Swapping side chains on a minibinder for a PilZ domain protein

The target is a PilZ domain-containing protein from Nitrospirota bacteria, and the sequence used here may be just one domain of it. The binding site spans several strands and their neighboring loops and reaches onto a helix, mixing nonpolar side chains with polar and charged ones.

Target sequence: MAPDAPPSQSSPRDRREFYRITSILAICLQHETDTSEGSFSKAPVNLSAGGIGVTINTAFQANDILLCTLLLADQKPFRAYIEVLRVEPIHNTPHTFRLHGRFIRMSTQDREFLVRTILHLQREHLTKHYSA

The starting binder is a helical miniprotein of 89 residues: MVEFLKELLRILRRERPRDAVEKILRMLREERKSAEGEDREIVKFAILIAKRVKRRGYSPIYVRAFRMILKRLLEVAKEEEARRAARAA

Every structure and effect described here comes from computational prediction, with nothing measured at the bench.

The binder meets the site with its third and fourth helices. From helix 3, F45 lies against the target's Y81, I104 and R105, while R52 reaches the target's E32 and I65. From helix 4, I61, Y62 and A65 gather around T33 in a target loop. Each mutant is made from the current lead, meaning the best design so far, and compared with it. At first, that is the starting design.

The first mutant combines I42K, A65L and I69H, and its predicted affinity falls relative to the current lead. Before the swaps, the binder's A65 rests on the target's T33, while I42 and I69 only graze the target's R105 and Y81, respectively. Afterward, the model cannot place the binder with confidence, so there are no new contacts to read. Leucine may be too bulky for the alanine's spot, but any of the three swaps could be responsible.

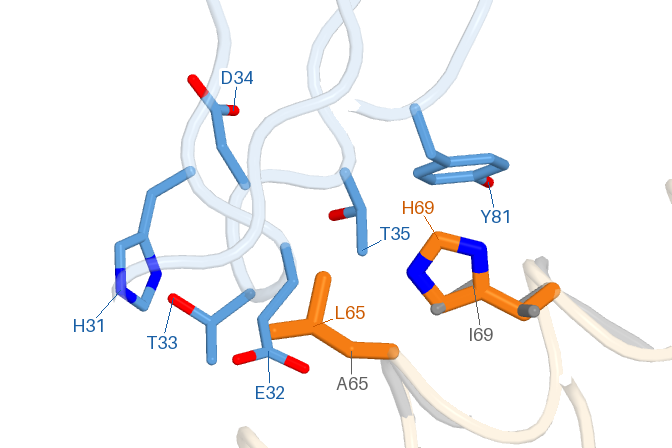
A65L and I69H laid onto the earlier pose near target residues H31 to T35 and Y81, with old side chains in gray, new ones in orange and the target's in blue. In every panel, a dashed line is a polar contact in that particular model; only those that persist from model to model count as bonds in the text.

Given R72E, in helix 4, the next mutant is expected to fall short of the current lead in binding. The arginine leans on the target's Y81 but also sits near the target's R79, another positive charge. Reversing the charge looks attractive on paper, yet it leaves no reliable pose. In this setting, the arginine's packing may be worth more than the repulsion costs.

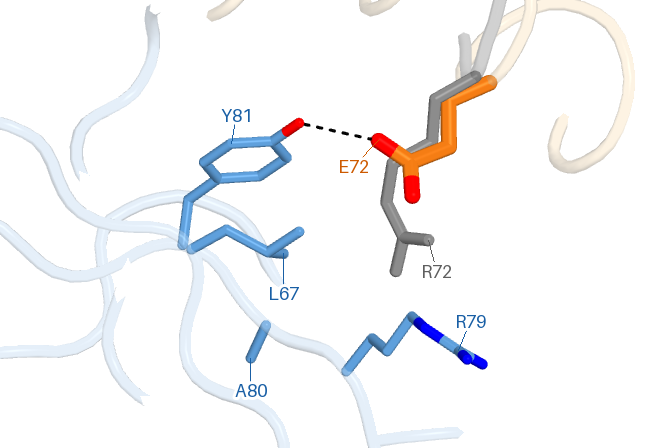
R72E with the target's L67, R79, A80 and Y81.

Per the model, D19E probably does not alter affinity. This helix 2 position has no stable contact with the target as either aspartate or glutamate, and the swap keeps the charge while adding just one carbon. It is not carried forward.

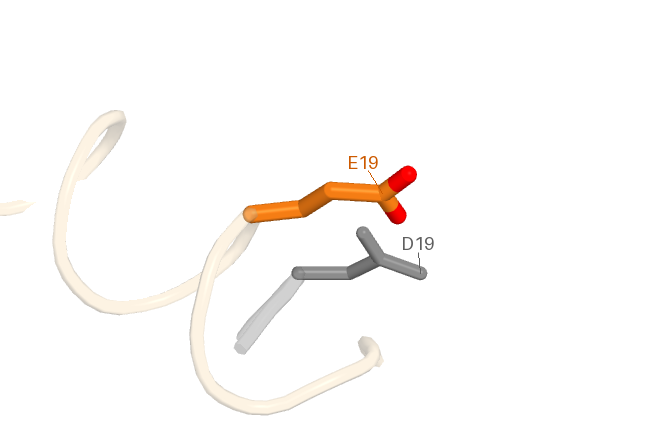
D19E, with no target residue close enough to draw.

R72D is predicted to be harmful to binding. Like glutamate, aspartate puts a negative charge where arginine lay against the target's Y81, and its reach is shorter still. The binder's placement again becomes uncertain, suggesting that an acid alone cannot make up for losing this arginine.

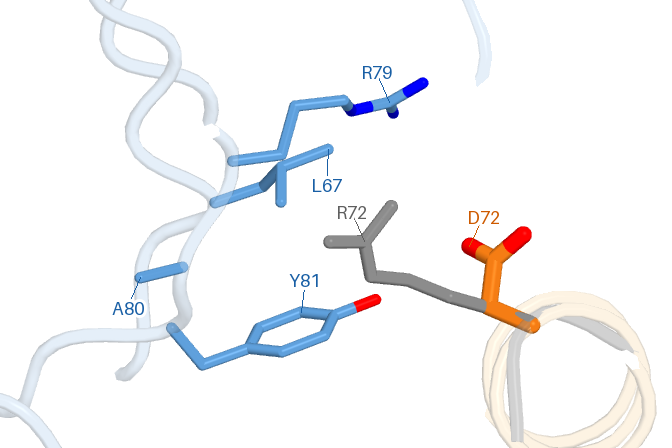
R72D laid onto the earlier pose, near the target's L67, R79, A80 and Y81.

The Y62H mutant brings a predicted loss of affinity. The binder's tyrosine covers E32 and T33 in the target loop, whereas the histidine version finds no dependable fit. Histidine is also aromatic, but its smaller, more polar ring plausibly gives the loop less to rest against.

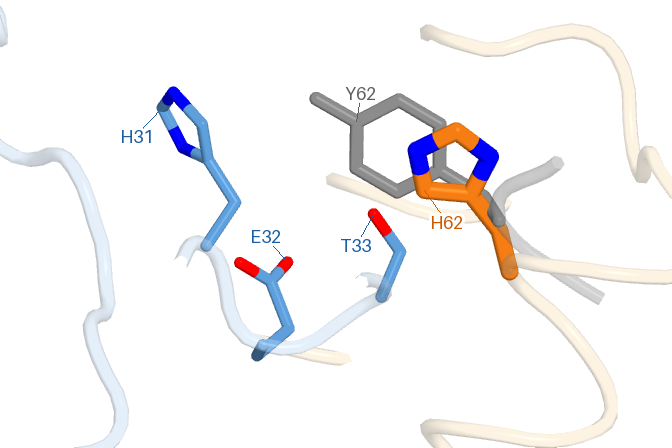
Y62H beside the target's H31, E32 and T33.

With E38Q, I61S and Y62D together, computed affinity drops below that of the current lead. Originally E38 touches the target's S107, I61 its T33, and Y62 both its E32 and T33. The mutant's pose is too uncertain to interpret. Trading two large side chains for small polar ones probably strips packing from the loop, although that effect cannot be separated from the lost charge at binder position 38.

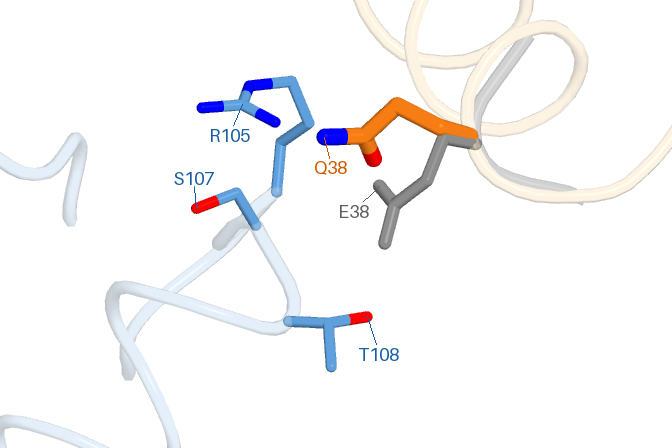
E38Q laid onto the earlier pose, with the target's R105, S107 and T108.

Carrying I61H alone, the binder is expected to bind less well than the current lead. Isoleucine offers a branched, nonpolar surface to the target's T33, which has a methyl group of its own. A flat, polar ring may be a poor substitute, and the model no longer settles on a binding arrangement.

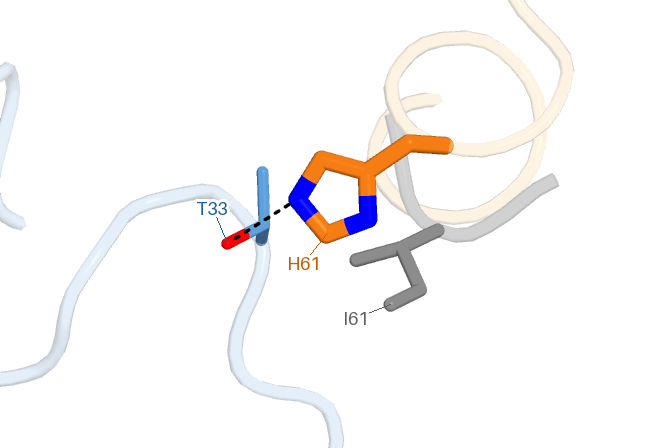
I61H next to the target's T33.

According to the model, A65E probably lowers affinity. The alanine sits against the target's T33, which is flanked by the acidic E32 and D34. Glutamate adds both bulk and negative charge there, and no trustworthy pose emerges. Crowding would also fit the earlier mutant containing A65L, while repulsion is a further possibility here.

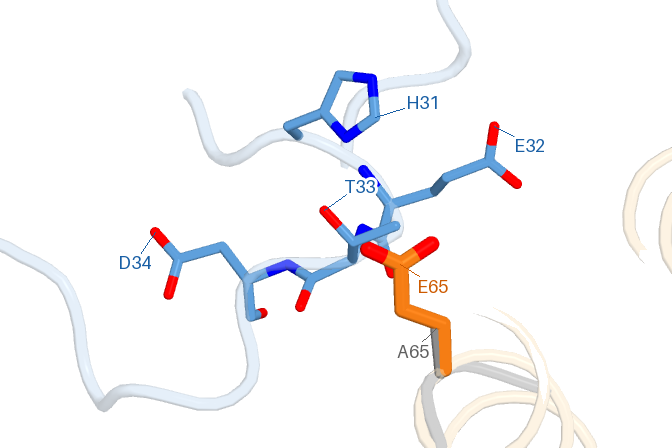
A65E laid onto the earlier pose, beside the target's H31, E32, T33 and D34.

For modelled binding, R52V is detrimental. The binder's arginine lies along the target's E32 and I65, forms a salt bridge with that glutamate and donates a hydrogen bond to the target backbone at N63. Valine is short and uncharged, so it can supply neither the reach nor the polar bonds. That likely explains why this mutant cannot be positioned reliably.

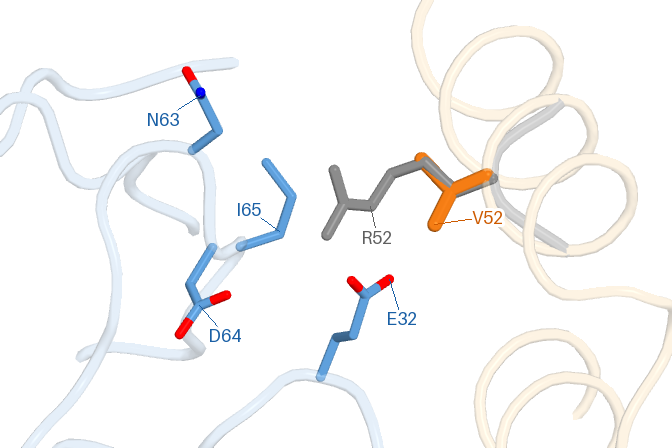
R52V laid onto the earlier pose, with the target's E32, N63, D64 and I65.

The helix 3 swap I42Y gives a predicted drop in affinity. Isoleucine only brushes the target's R105, and with tyrosine the whole pose is in doubt. Such a faint contact does not explain the result, though the larger ring may be hard to accommodate.

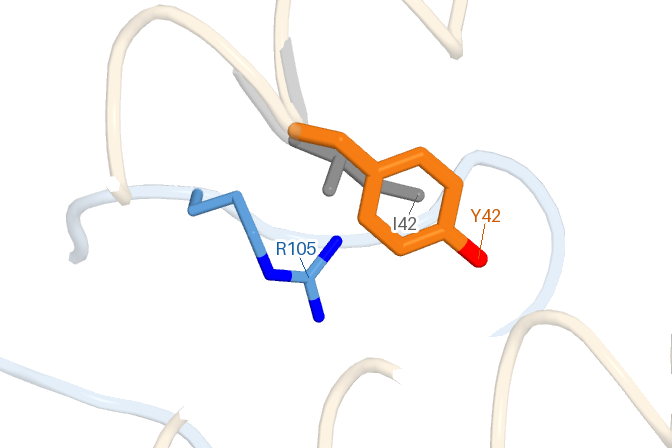
I42Y laid onto the earlier pose, near the target's R105.

For the E31K mutant, predicted affinity rises. Binder position 31 is in helix 2 and makes no lasting contact with the target before or after the swap. Elsewhere, the binder's L48 and I49 now meet the target's I104 and I65, respectively, while its R83 stops resting on the target's Q109. The effect seems indirect, perhaps through overall charge or a shift in how the helices sit. This mutant becomes the current lead.

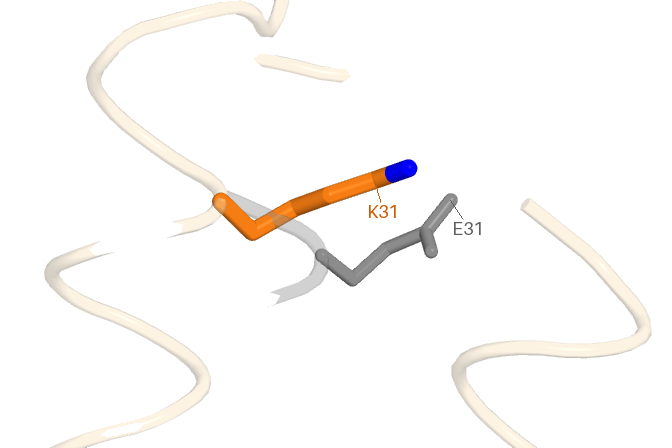
E31K, with no target residue near enough to show.

Given R64K, M68R and R72E, all in helix 4, the next mutant is expected to surpass the current lead in binding. Position 64 has no regular target partner either way. At 68, a methionine touching the target's T35 gives way to an arginine that hydrogen bonds to the target backbone at E32. At 72, glutamate keeps the hydrogen bond to the target's Y81 that arginine makes in the current lead, giving up the packing but removing the like charge near the target's R79. The recently gained L48 and I49 contacts disappear.

Recall that R72E alone hurts the starting design in the predictions. Here it has K31, K64 and R68 for company, and R68, about one helical turn away, may compensate for the missing arginine. No single swap can be credited, and all three pass into the new current lead.

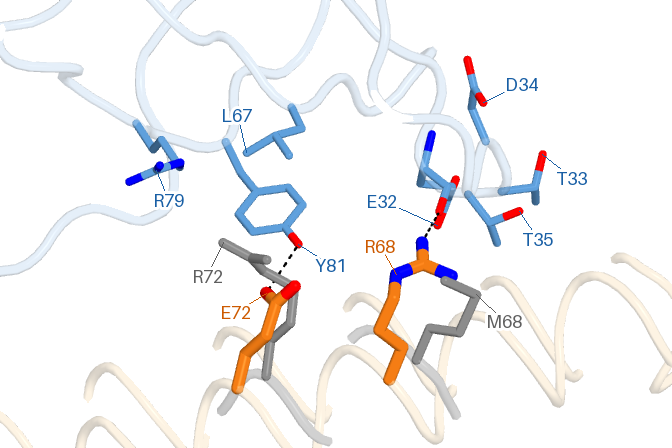
M68R and R72E with target residues E32 to T35, L67, R79 and Y81.

Per the model, combining F45L, I61Q and R83V probably lowers affinity sharply. In the current lead, F45 spans the target's Y81, I104 and R105, I61 sits on its T33, and R83 just skims its Q109. The mutant has no convincing docked position. Losing the broad aromatic ring is a natural suspect, but position 61 has already proved sensitive to a polar replacement, so the blame stays unassigned.

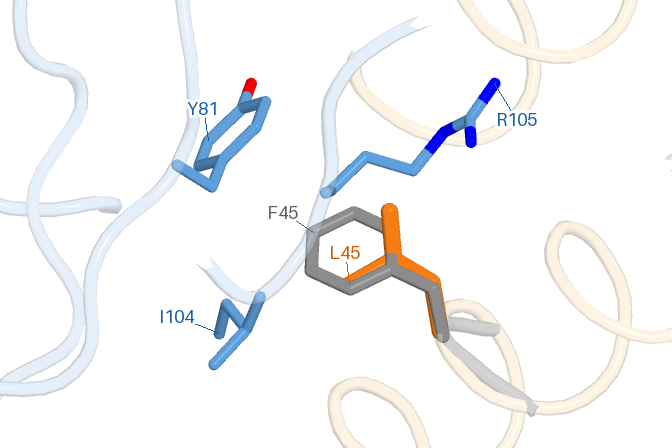
F45L laid onto the earlier pose, against the target's Y81, I104 and R105.

S34T is predicted to be inconsequential for binding. Threonine adds a methyl group to a helix 2 side chain, and neither version engages the target consistently. The current lead keeps its serine.

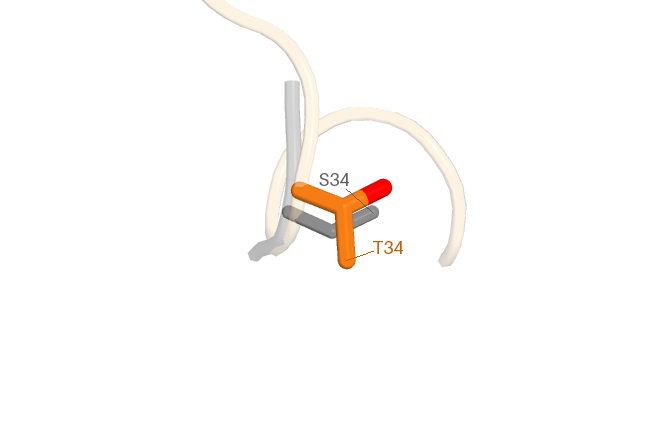
S34T, with no target residue within drawing range.

The V76D mutant shows a large predicted gain in affinity. Valine at this helix 4 position hardly reaches the target's R105, whereas aspartate forms a salt bridge with it and nestles against the target's S107. Other contacts appear too: the binder's R68 hydrogen bonds to the target's Y81, its E80 hydrogen bonds to the target's T108, and its R83 rests on that same threonine. Giving R105 an oppositely charged partner here plausibly anchors this stretch of the helix. The mutant takes over as the current lead.

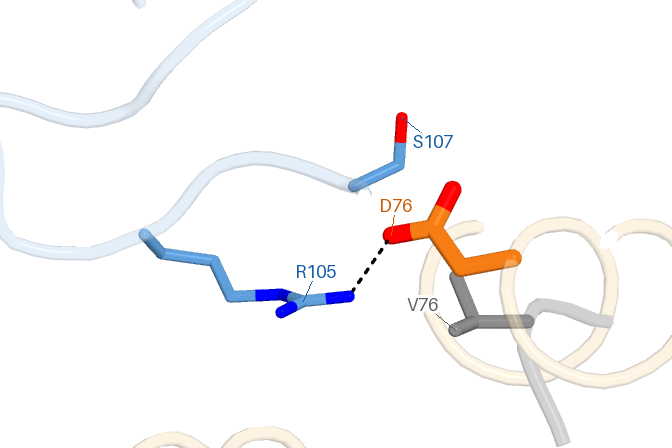
V76D with the target's R105 and S107.

With E38S, F45W and E72K, predicted affinity falls far below that of the current lead. The binder's E38 by now forms a salt bridge with the target's R105, which serine only grazes. Tryptophan at 45 keeps the target's I104 and R105 but leaves its Y81 for E83 and R102. Lysine at 72 exchanges the hydrogen bond to the target's Y81 for packing on that ring and a salt bridge with the target's D110.

The changes spread. The binder's E41, A65 and E79 pick up contacts with the target's R105, E32 and S107, respectively. Meanwhile its L48 and R52 lose their packing on the target's I65 and E32, and its R68 loses the bond to the target's Y81. The new contacts apparently do not repay the lost ones, though each swap's share is unknown. None of the three is kept.

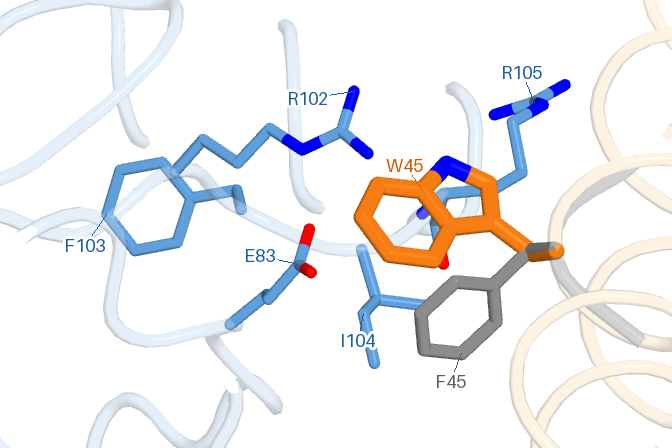
F45W with the old binder laid onto the new pose, near the target's E83 and R102 to R105.

The best design overall is therefore the V76D mutant, which also carries E31K, R64K, M68R and R72E. It is predicted to bind far better than the starting design, and its interface is modelled with confidence.

Final sequence: MVEFLKELLRILRRERPRDAVEKILRMLREKRKSAEGEDREIVKFAILIAKRVKRRGYSPIYVKAFRRILKELLEDAKEEEARRAARAA

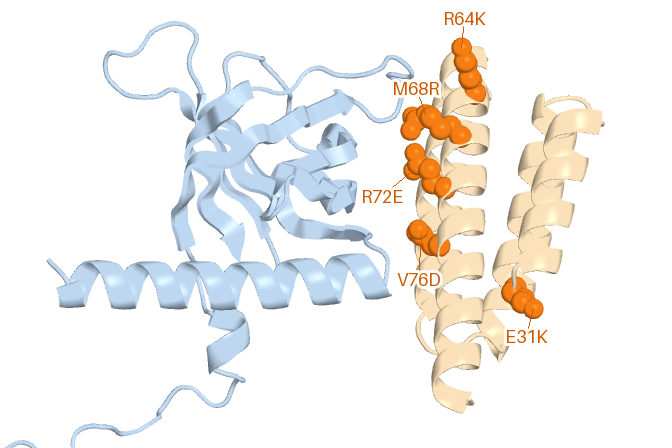
The final complex, with the target in pale blue, the binder in pale orange and the side chains that differ from the start as orange spheres.

So what does this target want from a binder? On helix 3, the predictions favor a long, positive arginine at 52 to pair with the target's E32. They also favor keeping phenylalanine at 45 over the target's Y81, I104 and R105, although its replacements appear only alongside other swaps. Around the target's T33, they favor nonpolar isoleucine at 61, a large aromatic tyrosine at 62 and a small alanine at 65.

Near the target's R105, the predictions favor acids, most clearly aspartate at binder position 76, with glutamate at 38 also forming a salt bridge. For the target's Y81, they favor hydrogen bonds from R68 and E72, taken as a package with K64. Away from the interface, lysine at binder position 31 helps in the model, while conservative swaps at 19 and 34 make little difference. The predictions argue against polar replacements at 61, smaller polar ones at 62, glutamate at 65, tyrosine at 42, valine at 52, and an acid at 72 introduced on its own.